Side-chain swaps in a minibinder against a bacterial mobilization protein

The target was a bacterial mobilization protein, or possibly one domain of it. Its site was a long, mainly helical surface of hydrophobic side chains interspersed with polar ones.

Target sequence: MKKSEKELRKHFVKTRMNDDEVNQLLKLQQRTTEKDTSSYLRKVALQKPVTIKYRNESADDFLLDMLNLKKELNAIGNNFNQAVHKLHLLDKIPEFRIWVNQYDGLQKVLISKVEEIKLRMNQLYDQWLQK

Starting 94-residue minibinder: ESEEEAIQDAIDEKELKDLFRRAIETMDAALAQEGQTPEEKRELESVIDQARALAERNPKLAEKALALASILEETIKVWENIGEYNAIIEEMSQ

Predicted complex (target, then binder):
């Protein structure tokens, strides 16, 4: 890593943020191609262009939302499927109760994700009806 | 010619909207009872098949139609796993 003296960043600029403000900042950064927060802040503060991941080649918010939700559902579903397979192998009552307590929460998370998917599908359908 | 294509695109888009409506209604029913009936599974499978056929007929709608088919396939798998889990729990509780 070589930097000329002219290109070295010698000065710190800092501000304080509460938890909500930090969370909002990180969400805004995640939409972009900026990998670190310092670089993101510098570009925004200097009014330099920031590349949005979503807008490089995609023109359809729906397809990105559905892809992300599908990936989440698949990941959680795979964890739950592994739990179901393990239950097939258990034949001891004490171990069975421990596993049931652990995996009942995953079932509720899966149902919640299916509901989230349905809500996002309904948003698109509502947009089509207004046209 | 170009007017005929626009009319067919409108027909195909209405078909896709109807597939979304059918899927949403079926998913609502399964969510309300926290379980998917065999009838609901068959309805989603029908929607999946029709969405894939639409994607082949109209490339302009293919991305949306295939996204719908893909997410519904995952939804069916989730309900099947939940059903299997619940069946095991019930059997071992007797």
């Amino acid at each position: 890593m070589k930097k000329s003296e002219k290109e070295l960043r010698k000065h710190f600029v800092k501000t304080r943020m509460n938890d909500d403000e930090v969370n909002q900042l990180l969400k805004l950064q995640q939409r972009t191609t900026e990998k670190d927060t310092s670089s993101y802040l510098r570009k925004v503060a200097l009014q330099k262009p920031v590349t949005i991941k979503y807008r490089n080649e995609s023109a359809d918010d729906f397809l990105l939302d559905m892809l992300n939700l599908k990936k989440e559902l698949n990941a959680i579903g795979n964890n739950f499927n592994q739990a179901v397979h393990k239950l097939h192998l258990l034949d001891k009552i004490p171990e069975f109760r421990i596993w049931v307590n652990q995996y009942d929460g995953l079932q509720k998370v899966l149902i919640s994700k299916v509901e989230e998917i349905k809500l996002r599908m309904n948003q698109l359908y509502d947009q089509w009806l207004q046209k | 010619e170009s007017e005929e294509e626009a009319i067919q695109d409108a027909i195909d888009e209405k078909e896709l909207k109807d597939l979304f409506r059918r899927a949403i209604e079926t998913m609502d029913a399964a969510l309300a009872q926290e379980g998917q009936t065999p009838e609901e599974k068959r309805e989603l499978e029908s929607v999946i098949d029709q969405a894939r056929a639409l994607a082949e007929r109209n490339p302009k709608l293919a991305e949306k139609a295939l996204a719908l088919a893909s997410i519904l396939e995952e939804t069916i798998k989730v309900w099947e796993n939940i059903g299997e889990y619940n069946a095991i729990i019930e059997e071992m509780s007797q």

Binder helix 1 initially lay along the target from Val114 to Trp128, while helix 3 reached from target Phe62 to Phe96. All structures and binding effects described here were computed, and none was measured. Each variant was made from the best design so far, called the reference; swaps always refer to binder residues.

1. Met27→Val and Ser70→Arg replaced a methionine lying against target Lys118 and Met121 and a serine hydrogen-bonded to target Lys70. Under these swaps, predicted affinity fell sharply. No reliable complex emerged; lost packing or repulsion between arginine and target Lys70 could have been responsible.

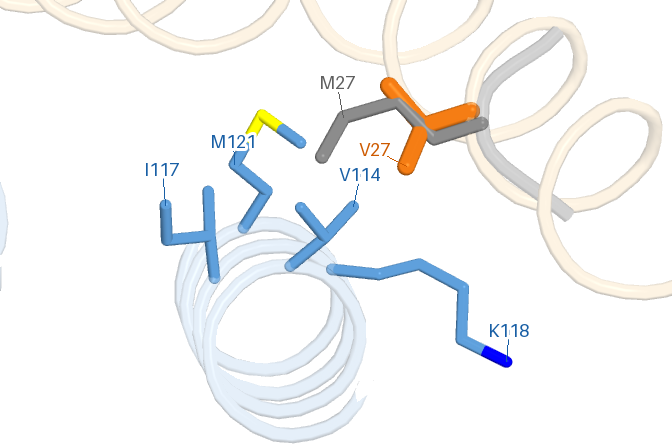
Met27→Val beside target Val114, Ile117, Lys118 and Met121, with the old side chain gray, the new one orange and target residues blue. Only one of the repeated predictions is pictured each time, with dashes for its possible hydrogen bonds; the text goes by what most predictions agree on, which may be fewer bonds.

2. Ser70→Tyr, Glu74→Tyr and Glu84→Gln changed the hydrogen-bonding partners of target Lys70, Asn74 and His88, respectively. Following these swaps, modelled binding was greatly reduced. The binder's placement became uncertain, perhaps because two bulky rings fitted this polar patch poorly.

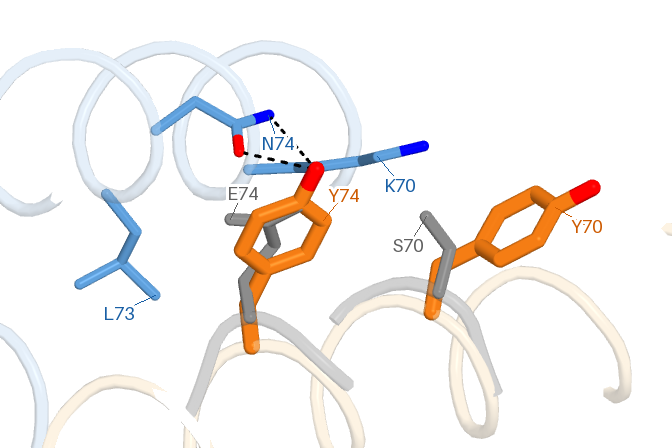
Ser70→Tyr and Glu74→Tyr near target Lys70, Leu73 and Asn74.

3. Leu31→Lys, Ser70→Asp and Asn86→Val altered a leucine touching target Val114, Glu115 and Lys118, the serine bonded to target Lys70, and an asparagine grazing target Gln107. The binder bearing them was predicted to underperform the reference badly. Without a dependable pose, the cause remained unresolved.

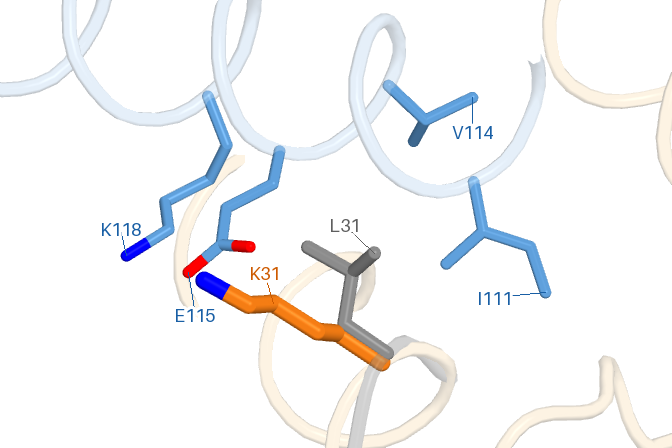
Leu31→Lys, overlaid on the reference pose, with target Ile111, Val114, Glu115 and Lys118.

4. Lys17→Gln and Arg21→Lys, at residues resting on target Trp128 and Tyr125, accompanied Leu31→Lys. This variant was expected to bind less avidly than the reference. The first two positions kept their partners, but binder Lys31 only brushed target Ile111 and Glu115, suggesting that lost leucine packing was costly.

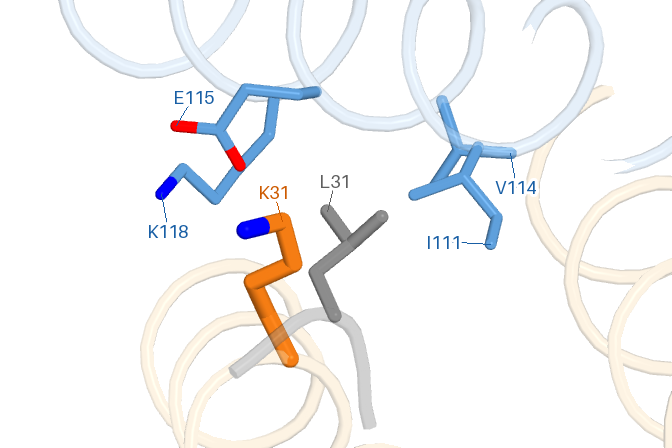
Leu31→Lys beside target Ile111, Val114, Glu115 and Lys118.

5. Ala10→Leu, Leu31→Thr and Glu34→Gly changed an alanine without a steady partner, the same leucine, and a loop residue touching target Ile111. Together they severely compromised computed affinity. No clear binding mode remained, possibly because threonine offered less nonpolar surface and glycine loosened the loop.

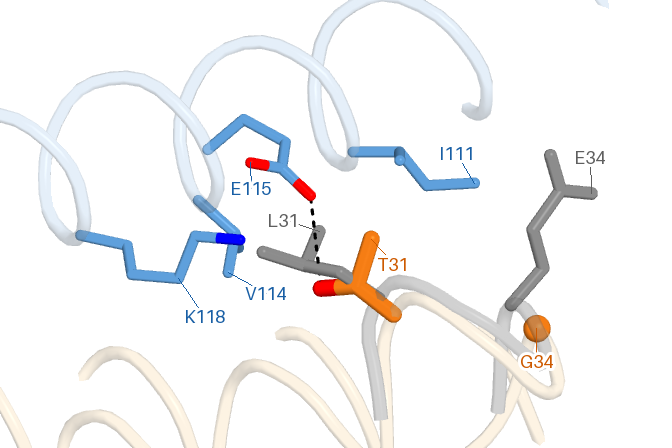
Leu31→Thr and Glu34→Gly near target Ile111, Val114, Glu115 and Lys118.

6. Tyr85→Trp and Asn86→Tyr replaced a ring contacting target Phe80, Val84, Leu87 and Gln107, and its neighbour, which grazed Gln107. Under these swaps, predicted affinity held steady, and the reference was retained. Tryptophan exchanged target Leu87 and Gln107 for Trp99, Val100 and Tyr103, while the new tyrosine hydrogen-bonded to Gln107. Gains and losses may have cancelled.

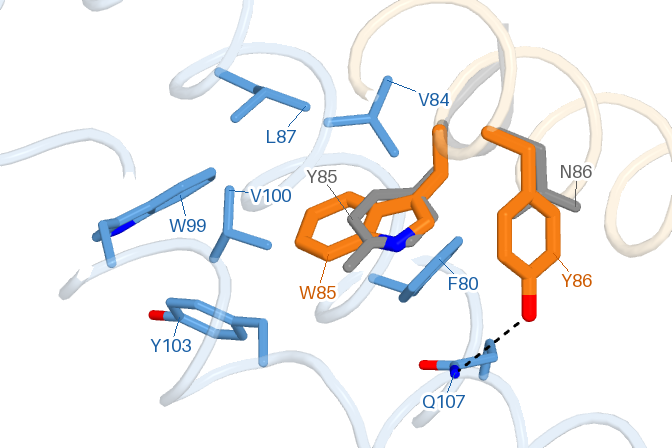
Tyr85→Trp and Asn86→Tyr among target Phe80, Val84, Leu87, Trp99, Val100, Tyr103 and Gln107.

7. Lys64→Leu removed a charge beside target Phe62 and Trp128. Following this swap, predicted binding was enhanced, and the variant became the reference. Leucine nestled among target Tyr54, Ala59, Phe62 and Leu63, a nonpolar cluster that probably suited it better than lysine. The interface also spread onto target loops: binder Pro59 met Thr33, and binder Lys60 touched Thr51 and formed a backbone-to-backbone hydrogen bond with Tyr54. These gains apparently outweighed losses that included binder Glu74's hydrogen bond to target Asn74.

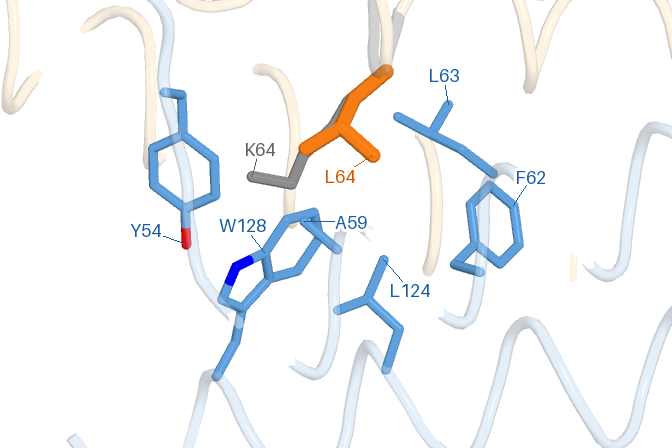
Lys64→Leu near target Tyr54, Ala59, Phe62, Leu63 and Trp128, with the parent binder overlaid on the variant's pose.

8. Gln94→Glu changed the terminal residue, which had no persistent target contact. The binder bearing it performed like the reference in the predictions and was not kept. Glutamate also found no stable partner, which probably explained the indifference.

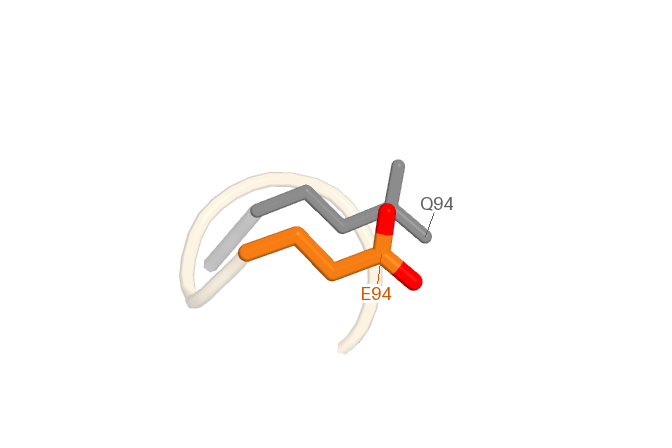
Gln94→Glu, with no target residue near enough to draw.

9. Asp28→Glu lengthened the salt-bridge partner of target Lys118, and Val78→Ala shortened a side chain against target Leu73, Leu110 and Val114. This variant was expected to bind far less avidly than the reference. It could not be placed reliably, so contacts offered no explanation.

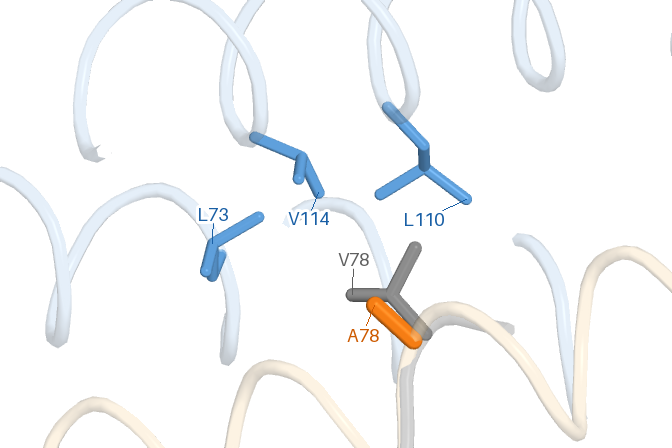
Val78→Ala, overlaid on the reference pose, with target Leu73, Leu110 and Val114.

10. Val78→Ala alone trimmed the same contact with target Leu73, Leu110 and Val114. The swap spared predicted affinity but was not adopted. Alanine only skimmed those residues, so valine's bulk appeared dispensable here, and the preceding loss presumably involved Asp28→Glu or the pairing of the two.

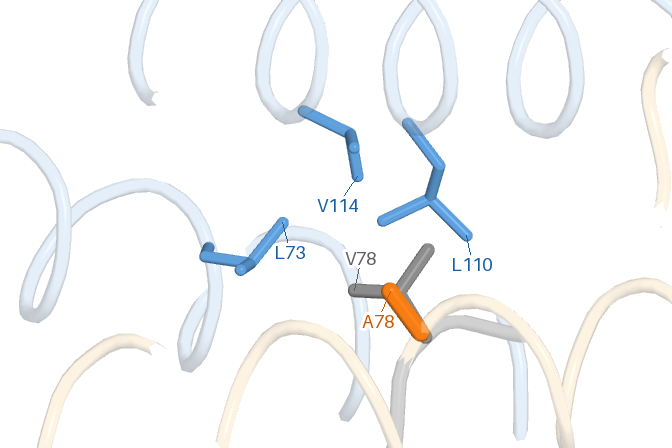
Val78→Ala facing target Leu73, Leu110 and Val114.

11. Lys17→Arg and Phe20→Pro changed two residues touching target Trp128; the phenylalanine also met target Phe62, Met121 and Leu124. Under these swaps, computed affinity dropped steeply. No trustworthy complex was obtained, plausibly because proline both removed the ring and disrupted the backbone hydrogen bonding of helix 1.

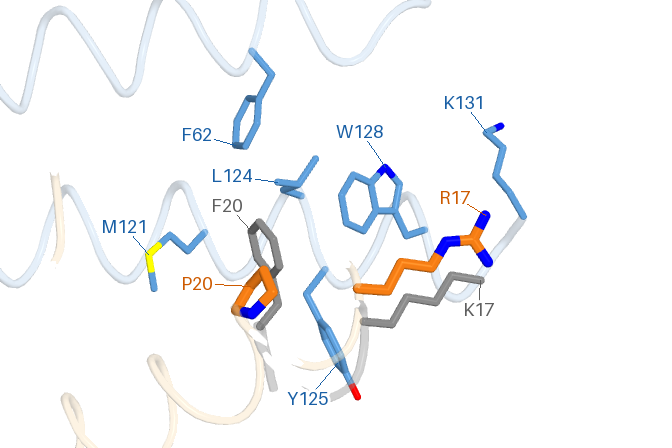
Phe20→Pro and Lys17→Arg near target Phe62, Met121, Leu124 and Trp128.

12. Glu84→Met and Met92→Leu replaced residues lying against target Val84 and against target Leu87 and Phe96, respectively. Following these swaps, modelled binding was essentially unaltered, and neither was kept. Contacts with target Val84 and Phe96 persisted, suggesting broadly equivalent packing despite the loss of Leu87.

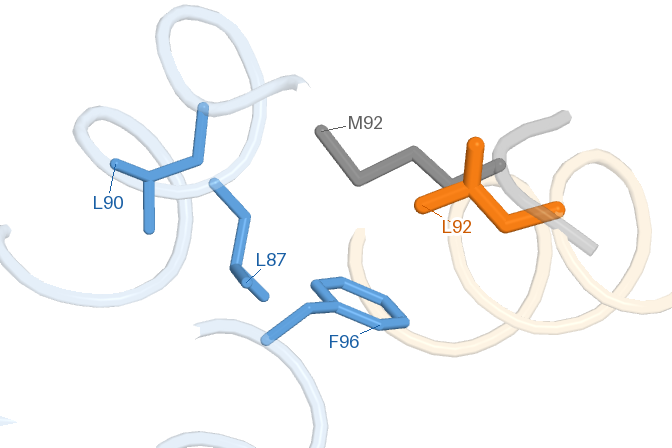
Met92→Leu beside target Leu87, Leu90 and Phe96.

13. Phe20→Asn removed the ring seated among target Phe62, Met121, Leu124 and Trp128. The binder bearing it was predicted to underperform the reference. Asparagine retained only target Met121 and hydrogen-bonded to its backbone, which apparently could not compensate for vacating a hydrophobic pocket.

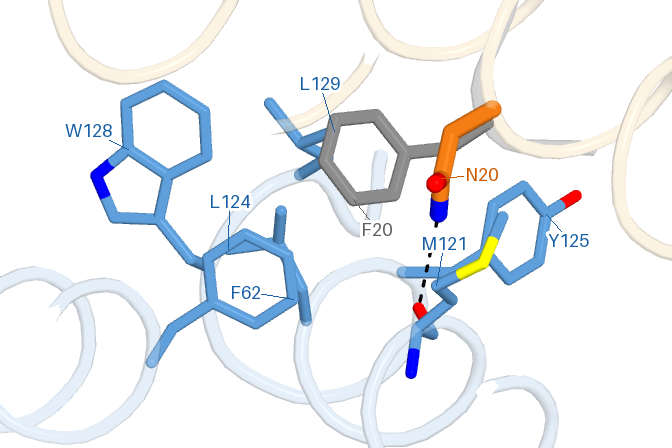
Phe20→Asn among target Phe62, Met121, Leu124 and Trp128.

14. Ile24→Lys and Glu63→Asn replaced an isoleucine against target Lys118, Met121, Asn122 and Tyr125, and a glutamate that touched target Leu63 and formed a salt bridge with target Lys53. This variant was expected to bind much less avidly than the reference. Its pose was undetermined; added positive charge beside target Lys118 and loss of the salt bridge were both plausible causes.

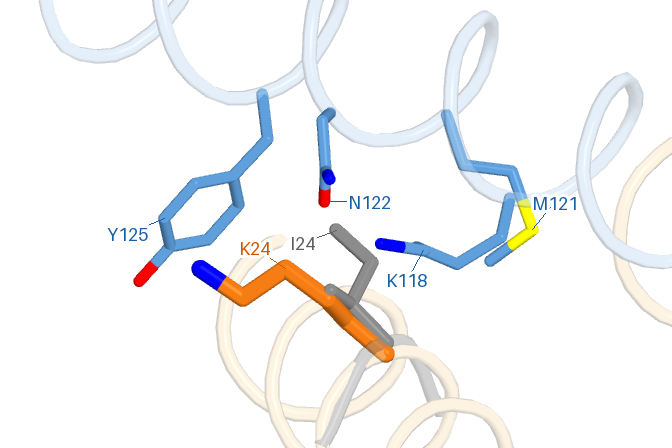
Ile24→Lys facing target Lys118, Met121, Asn122 and Tyr125.

15. Thr75→Val and Met92→Arg changed residues contacting target Val114 and target Leu87 and Phe96, respectively. The pair boosted predicted affinity and entered the reference. Valine lightly touched target Val114 and Ile117, while arginine stayed against target Phe96 and hydrogen-bonded to the backbone of target Leu87 and Leu90. Arginine can satisfy exposed carbonyls at a helix end, which may have helped, although neither swap was tested alone. Binder Glu13 also gained a hydrogen bond to target Tyr54.

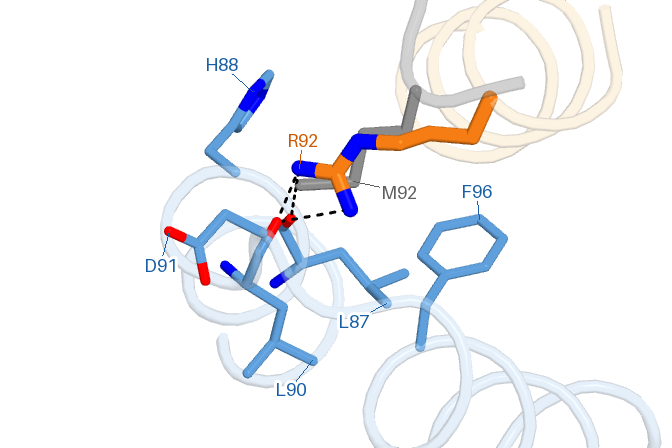
Met92→Arg near target Leu87, His88, Leu90, Asp91 and Phe96.

16. Asp28→Glu, Asn81→Ala and Ile82→Trp altered the salt-bridge partner of target Lys118, an asparagine against target Phe80 and Asn81, and an isoleucine against target Gln107 and Ile111. Under these swaps, predicted affinity rose, and all three were carried forward. Glutamate preserved the salt bridge and thus appeared tolerable in this setting. Alanine sat against target Gly77, and tryptophan spanned target Phe80, Gln107 and Leu110. A small side chain beside a broad ring may have matched the surface better, but individual contributions were not separated.

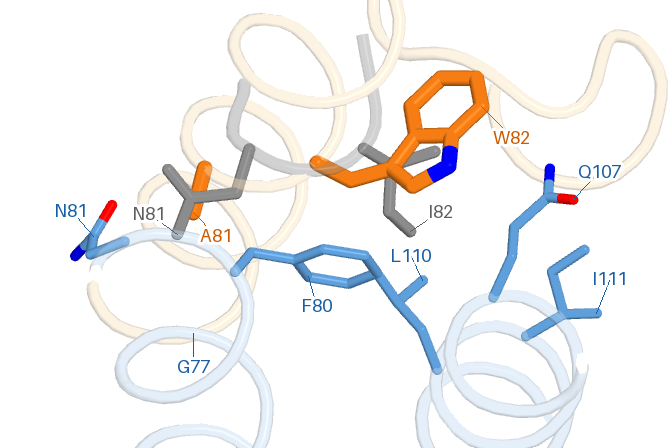
Ile82→Trp and Asn81→Ala with target Gly77, Phe80, Asn81, Gln107, Leu110 and Ile111.

17. Glu84→Leu replaced an acidic residue resting on target Val84. The binder bearing it underperformed the reference in the predictions. Leucine kept that contact, while binder Ala81 lost touch with target Gly77. Because methionine had been tolerated in variant 12, charge removal alone seemed an unlikely cause, and the contacts gave no clear explanation.

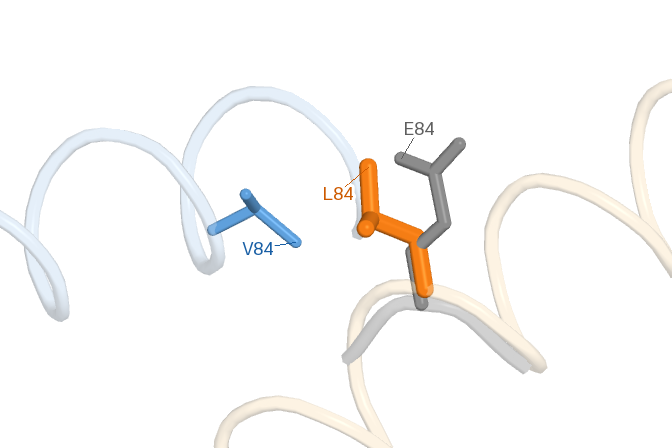
Glu84→Leu beside target Val84.

18. Lys17→Met changed a residue that now lay against target Leu129. This variant was expected to bind about as well as the reference and was not adopted. Methionine reached target Tyr125 and Trp128 as well as Leu129, but the contacts did not reveal why broader packing brought no benefit.

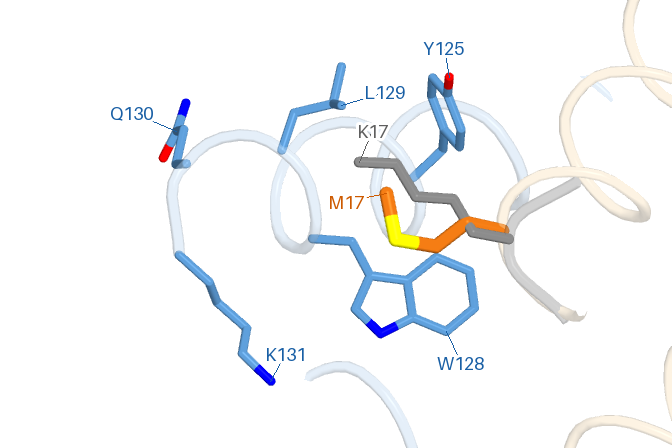
Lys17→Met near target Tyr125, Trp128 and Leu129.

The best design overall was variant 16, which was predicted to bind far better than the starting design and had a confidently modelled interface. It carried Asp28→Glu, Lys64→Leu, Thr75→Val, Asn81→Ala, Ile82→Trp and Met92→Arg.

Final sequence: ESEEEAIQDAIDEKELKDLFRRAIETMEAALAQEGQTPEEKRELESVIDQARALAERNPKLAELALALASILEEVIKVWEAWGEYNAIIEERSQ

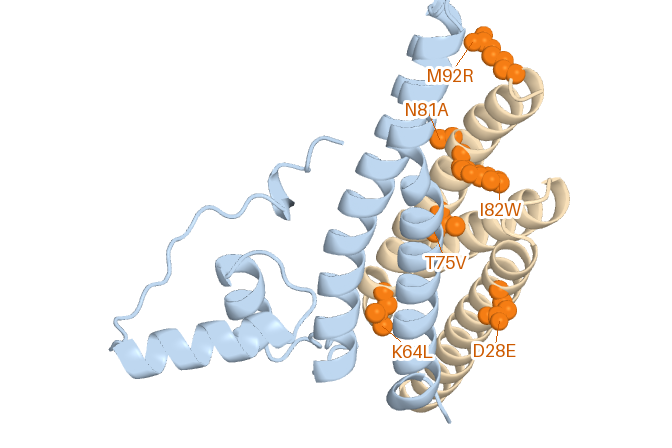
The final complex, with the target pale blue, the binder pale orange and side chains that differ from the start as orange spheres.

The predictions favored an extended hydrophobic face supported by specific polar contacts. On binder helix 1, this meant an aromatic ring at position 20 against target Phe62, Met121 and Leu124, nonpolar residues at 24, 27 and 31, and an acid at 28 opposite target Lys118. On helix 3, leucine at 64 was the only gain traced to a single swap. The favored combinations also placed an acid at 63 near target Lys53 and Arg55, alanine at 81, aromatics at 82 and 85 around target Phe80, and arginine at 92 within reach of the target backbone.

The predictions disfavored asparagine at binder position 20 and leucine at 84. Variants with proline at 20, lysine at 24, polar residues at 31 or replacements for Ser70 also fared poorly, although each carried other swaps. Changes at binder positions 17, 78 and 94 were neutral when made singly, but alanine at 78 was strongly disfavored when paired with glutamate at 28.